How does a nanobody hold on to a surface that is part strand and part helix, with greasy side chains lying beside charged ones? That is the problem posed by this site on proteasome assembly chaperone 3 from Aphidomorpha. All structures and binding changes here are computed, and none is measured in the lab.

The target sequence: MKFKTVAALLDGVHTDFVASVFEDTTFIAVTQNSKLGTLYLVKPESCTLEEQGYDIKVLFGREDDNQTSSIVSLMRALNVNSKTIISLMIENTNFRTLRAVQQVLSTLI

The starting nanobody: QLQLVESGGGLVQAGGSMRLSCAASRNVGIYLMGWHRQAPGKQRELVAKIGDLSIIYADSVKGRFTISRDNTKNTVYLQMNSLKVEDTAVYYCAADNLPLRITYWGQGTQVTVSS

The predicted pose of the binder on its target:
């Protein structure tokens, strides 16, 4: 099991990124406070009518609708086809910040 | 086609400073821009990257090098301070178009740090 890690400044804020790609599962963690938050399990839906859909469930922690919306947007931008375990602990989850997160994660996966 | 032209390299004594510039032939605001370097006999390695809101540094240069950009001039800079002999390398400007998985490279500029 191998992890790729990078530290970056996001809008001046120190942010740690961790990713690991297994055969059928991807793990992603992004944190600005050195702690993992809620862990979500994200599975691609098989429906292909319009946009890629995702089934998202809490594995551990407290669900937050803003986090789940951000995670779905991020998963679509990354185009990850496997089930994913993800924690996203970013203080500001606006569009520019999520795009920066996607860019940095793309260097790892 | 995006073209990248590096400038500012040369000879400098250890402990000195140098600023590299990378001029792009068109707007690069959407790219993840960066600097890599290759010392003789070694593989090319990341030095720094800069995006809209993101900055990444290699551990070996943190605190000594600063990457910046001026989008009005389509230019990316690398300020290198406290230079060491092991910083001697050809420095390459790079632009990453991550959706297309394409990296554009400059021709490189030599930086030589003498003791």
């Amino acid at each position: 099991m191998k992890f790729k890690t990078v530290a970056a400044l996001l809008d001046g804020v120190h942010t740690d990124f961790v990713a690991s790609v297994f055969e059928d599962t991807t793990f992603i963690a992004v944190t600005q406070n050195s702690k993992l938050g809620t862990l979500y399990l994200v599975k691609p839906e098989s429906c292909t009518l319009e946009e890629q859909g995702y089934d998202i469930k809490v594995l551990f922690g407290r669900e937050d609708d803003n986090q789940t919306s951000s995670i779905v947007s991020l998963m679509r931008a990354l185009n990850v086809n496997s089930k994913t375990i993800i924690s996203l602990m970013i203080e500001n989850t606006n569009f520019r910040t999520l795009r920066a997160v996607q860019q940095v994660l793309s260097t790892l996966i | 086609q995006l073209q990248l032209v590096e400038s500012g390299g040369g000879l400098v004594q250890a402990g000195g400073s140098m600023r590299l510039s990378c001029a792009a032939s068109r707007n690069v605001g959407i790219y993840l821009m960066g600097w890599h370097r290759q010392a003789p006999g070694k593989q090319r390695e990341l030095v720094a990257k800069i995006g809209d809101l993101s900055i990444i540094y290699a551990d070996s240069v943190k605190g000594r090098f600063t990457i910046s950009r001026d989008n009005t001039k389509n230019t990316v800079y690398l300020q290198m301070n406290s230079l060491k002999v092991e910083d001697t390398a050809v420095y390459y400007c790079a632009a990453d178009n991550l959706p297309l998985r394409i990296t554009y490279w400059g021709q490189g500029t030599q930086v030589t740090v003498s003791s």

Residues are numbered sequentially along each chain, not by an antibody scheme. Each variant is compared with the parent sequence, the best design up to that point.

## Threonine at 55

In CDR2, binder I55 makes a backbone-to-backbone hydrogen bond with target L9, so what does I55T do? The variant is predicted to bind worse. The bond survives, and the contacts leave the loss unexplained.

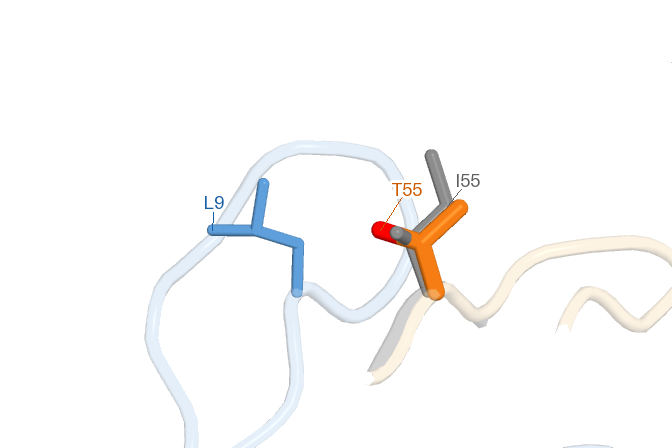
I55T beside target L9, with the old side chain gray, the new one orange and the target blue. Only one of the repeated predictions is pictured each time, with dashes for its possible hydrogen bonds; the text counts only contacts that most of the models share.

## Leucine at 52

What happens when D52L replaces the aspartate that forms salt bridges with target R96 and R99? Predicted affinity decreases sharply, and no reliable complex emerges. Leucine is similar in size but uncharged, so the lost pairing is the likely cause.

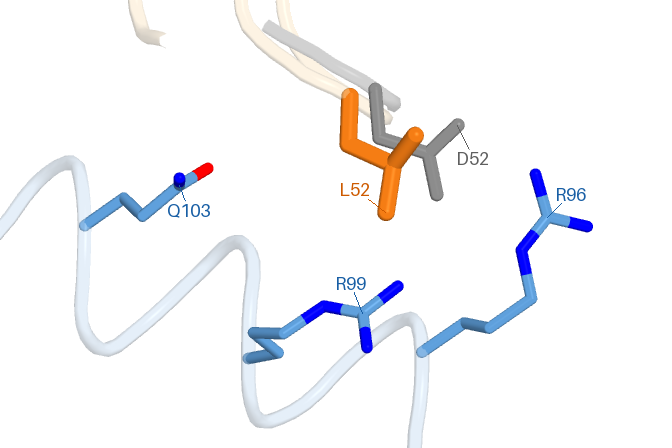
D52L laid onto the parent's pose, with target R96, R99 and Q103.

## Lysine at 53

Binder L53 lies against target D11 and R96 and bonds to the D11 backbone. How does L53K fare? It brings a large predicted loss, leaving the binder's placement uncertain. Repulsion from target R96 may outweigh any attraction to D11.

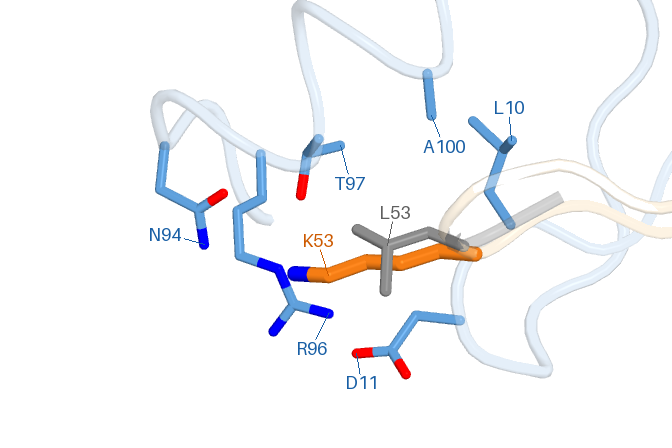
L53K overlaid on the parent's pose, near target D11, R96 and T97.

## Valine at 54

Binder S54 only grazes target L9, L10 and V104. What comes of S54V? The predicted effect is positive, and the substitution is kept. V54 packs against target V104, while binder L53 picks up target T97. Valine probably suits these nonpolar surroundings better than a hydroxyl does.

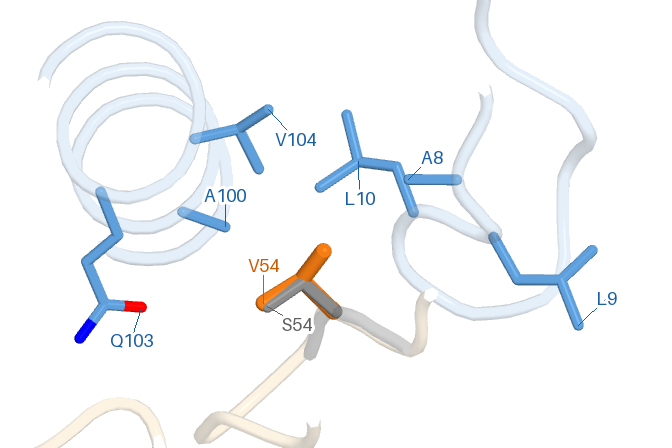
S54V among target L9, L10, A100 and V104.

## Glutamate at 29, proline at 52

What about G29E/D52P, where binder G29 has no lasting contact and D52 pairs with target R96? This variant is predicted to bind far worse. E29 finds no steady partner and P52 merely brushes target Q103, although binder R101 gains a hydrogen bond to the target L78 backbone. The missing salt bridge is a plausible cause, but the two substitutions cannot be separated.

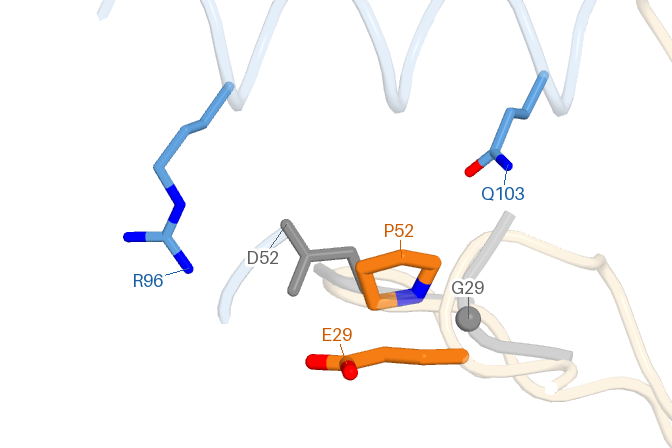
D52P and G29E, with target R96 and Q103.

## Tyrosine at 51

Binder G51 hardly reaches target Q103, so how does G51Y turn out? The predicted effect is strongly negative, with no dependable binding geometry. There may be no room for a ring where glycine sits.

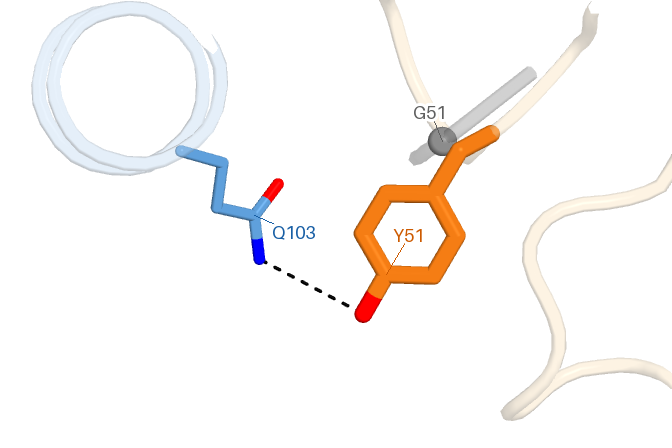
G51Y beside target Q103.

## Glutamate at 53

What does L53E do to a position that contacts target D11, R96 and T97? Predicted affinity decreases steeply, and the complex cannot be modelled with confidence. Both charges have now fared badly here, perhaps because each meets a like charge and is costly to shield from water.

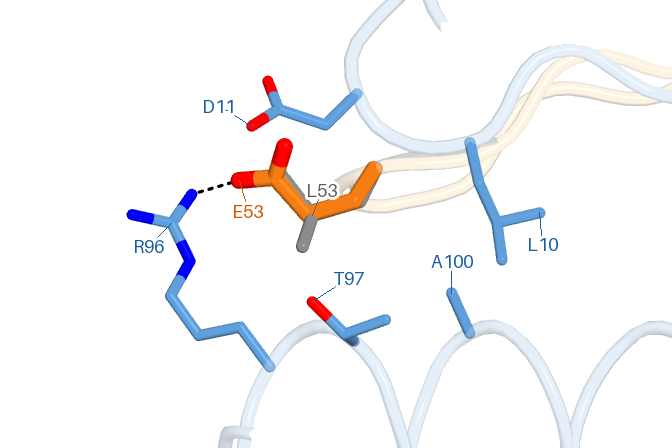
L53E with target D11, R96 and T97.

## Glutamate at 32, valine at 55

In CDR1, binder L32 skims target Q103 and T107, while I55 holds the target L9 backbone. What follows from L32E/I55V? The result is a large predicted loss. V55 adds packing on target L9 and binder L53 reaches target A100, but E32 makes no stable contact and binder L98 leaves target Q103 and S106. The new charge may disturb CDR3, though neither substitution is tested alone.

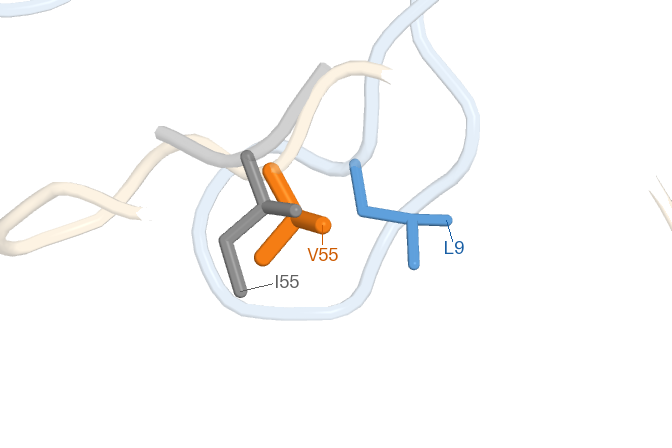
I55V beside target L9.

## Serine at 53, leucine at 55

Binder L53 rests on target D11, R96 and T97, and I55 bonds to target L9. How does L53S/I55L compare? It is predicted to bind better and becomes the parent sequence. S53 gives up the leucine's packing, but both backbone bonds persist, L55 packs against target L9, and binder V54 gains target A100. A smaller residue at 53 may let the loop settle while L55 adds nonpolar contact, but the credit belongs to the pair.

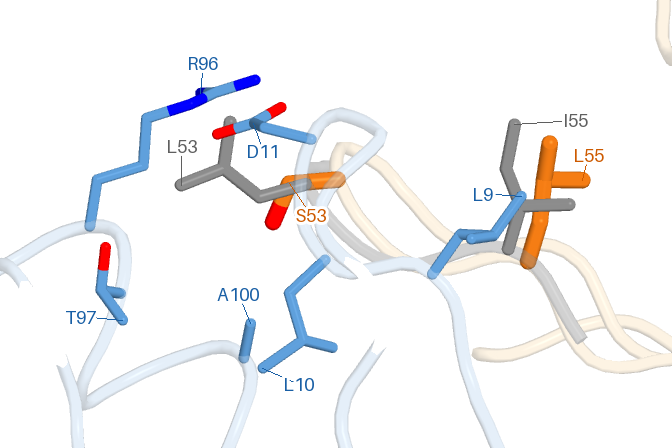
L53S and I55L with target L9, D11, R96 and A100.

## Asparagine at 53, phenylalanine at 56

With binder S53 bonded to the target D11 backbone and I56 lying on target V6 and A8, what does S53N/I56F do? Predicted affinity decreases greatly, and no convincing arrangement remains. Both side chains grow, so either could crowd the interface.

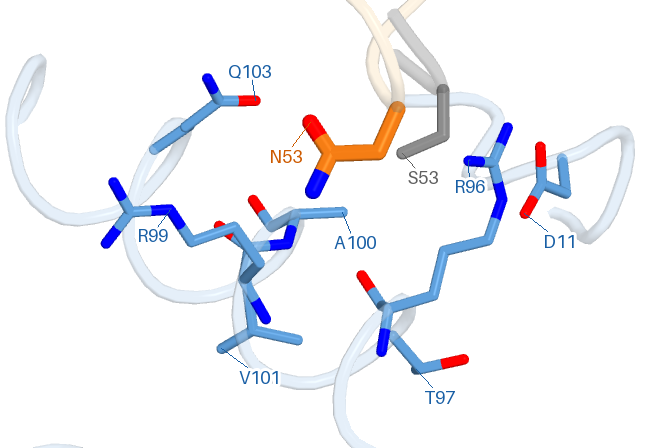
S53N placed on the parent's pose, near target D11, R96 and A100.

## Asparagine at 32, phenylalanine at 53

Binder L32 lightly contacts target Q103 and T107, and S53 pairs with the target D11 backbone. What is the effect of L32N/S53F? The variant is predicted to bind much worse, with its position unresolved. The ring may be too bulky, or position 32 may need its nonpolar side chain.

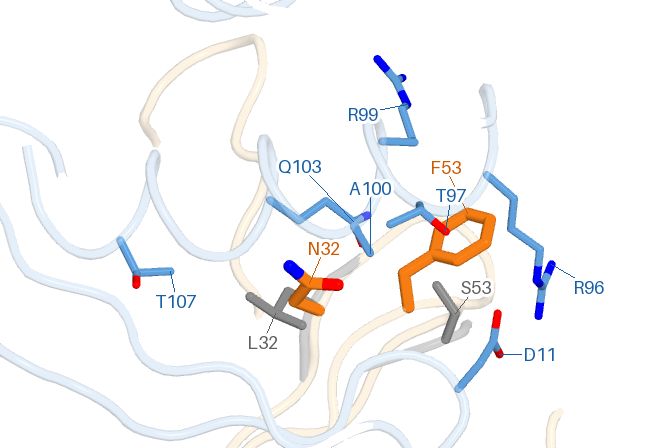
S53F and L32N on the parent's pose, with target D11, R96, Q103 and T107.

## Tyrosine at 51 in the current parent

Binder G51 now has no consistent target contact. How does G51Y behave in this setting? Again there is a large predicted loss and no trustworthy complex. Seeing this in two backgrounds suggests that glycine's small size or backbone freedom matters.

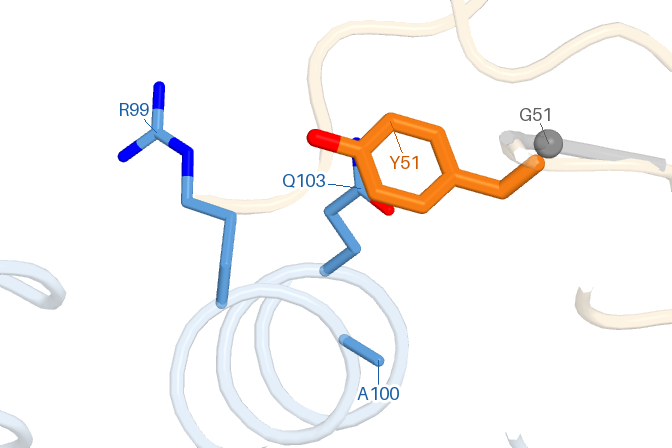
G51Y superimposed on the parent's pose, with target R99, A100 and Q103.

## Tryptophan at 55

Binder L55 both packs against target L9 and bonds to its backbone, so what does L55W change? The predicted effect is heavily negative. Both contacts remain, binder V54 gains target L10, and binder D52 gains a backbone hydrogen bond to target Q103 but loses its salt bridge with target R96. The large ring may shift the loop at the expense of that charge pair.

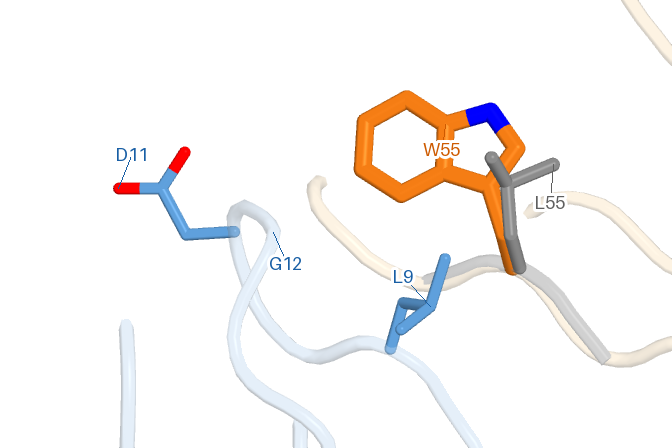
L55W with target L9, D11 and G12.

## Leucine at 101

In CDR3, binder R101 makes only glancing contact with target L78 and I109. Where does R101L lead? Predicted affinity decreases markedly, without a well-defined binding mode. Such light contacts do not explain this, although the arginine's hydrogen bond in an earlier variant hints at a role leucine cannot fill.

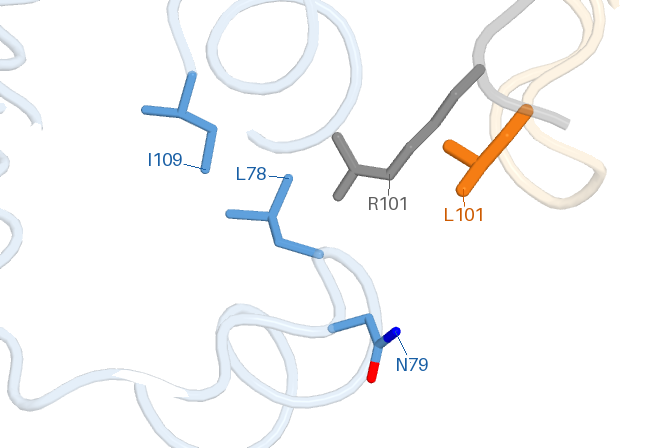
R101L with target L78, N79 and I109.

## Serine at 98

What happens when L98S replaces the binder leucine that leans on target Q103 and S106? There is a predicted gain, and the substitution is carried forward. S98 keeps the Q103 contact, while binder L32, D96 and R101 now pack against target Q103, T107 and I109, respectively. The shorter side chain plausibly lets its neighbours approach the helix.

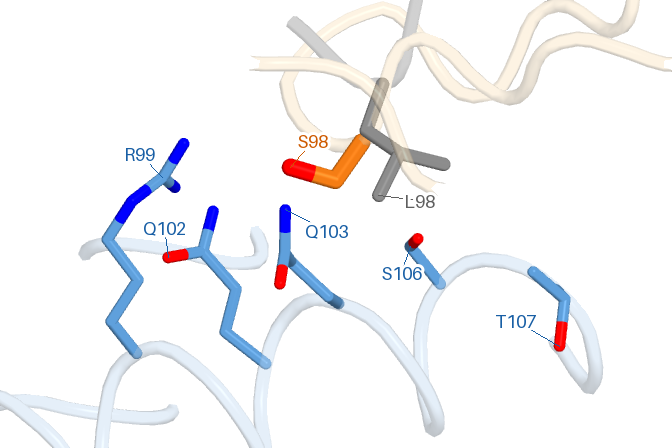
L98S with target Q103, S106 and T107.

## Serine at 56, asparagine at 98

Binder I56 covers target V6 and A8, and S98 meets target Q103. How does I56S/S98N fare? It is predicted to bind far worse and cannot be placed reliably. Serine probably gives up useful hydrophobic packing, though asparagine could also contribute.

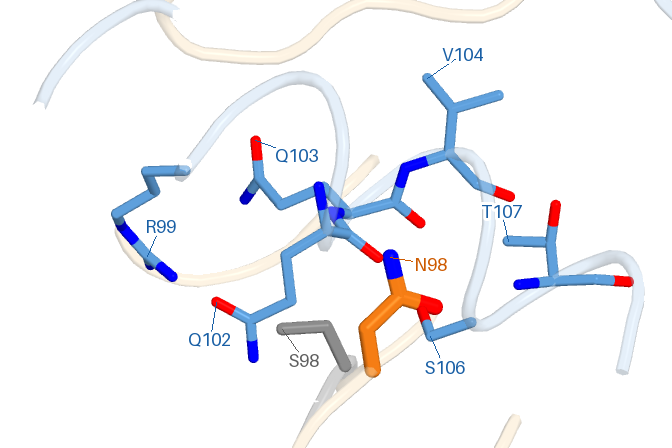
S98N laid onto the parent's pose, with target Q103, S106 and T107.

## Glutamate at 96, methionine at 98

Binder D96 sits against target T107, and S98 against target Q103. What does D96E/S98M bring? The predicted loss is large. M98 contacts target Q103 and S106, but E96 only grazes target T107, binder R101 loses its packing on target I109, and binder S53 loses a hydrogen bond to target R96. Either longer side chain may push the binder away from the helix.

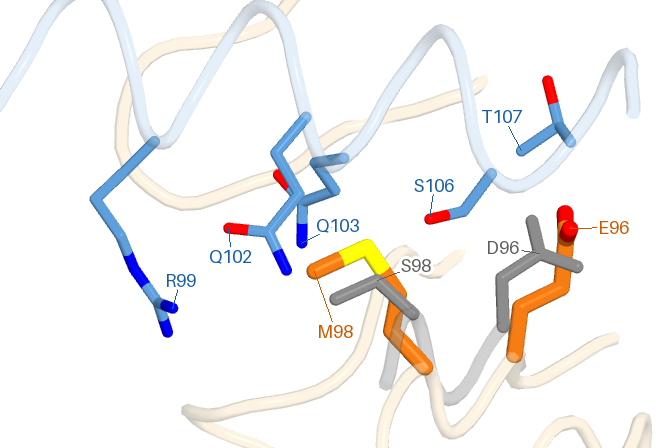
S98M and D96E with target Q103, S106 and T107.

## What this target wants

The best design carries L53S/S54V/I55L/L98S and is predicted to bind far better than the start, with a confidently modelled interface.

Its sequence: QLQLVESGGGLVQAGGSMRLSCAASRNVGIYLMGWHRQAPGKQRELVAKIGDSVLIYADSVKGRFTISRDNTKNTVYLQMNSLKVEDTAVYYCAADNSPLRITYWGQGTQVTVSS

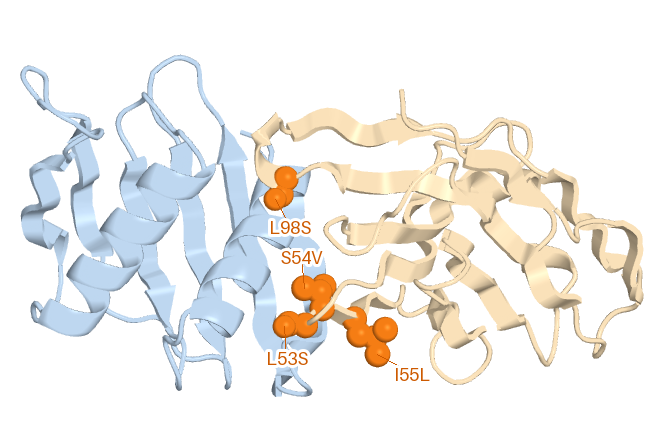
The final complex, with the target pale blue, the binder pale orange and side chains that differ from the start as orange spheres.

The predictions favor a CDR2 whose backbone bonds to target D11 and L9 through binder positions 53 and 55, with aspartate at 52 pairing with target R96. Moderately sized aliphatic side chains supply the packing: binder V54 on target A100 and V104, L55 on target L9, and I56 on target V6 and A8. Serine suits binder position 53, at least alongside L55, and also hydrogen bonds to target R96 in the final model.

Along the helix, the predictions favor a small serine at binder position 98, with binder L32 against target Q103 and binder D96 against target T107. Binder R101 completes the interface, bonding to the target L78 backbone and packing against target I109.

On the binder, they argue against removing D52 or R101, placing a charge at 53, putting threonine at 55, or introducing large rings at 51 or 55. Extra contacts at one position can come with a predicted loss when others are given up elsewhere.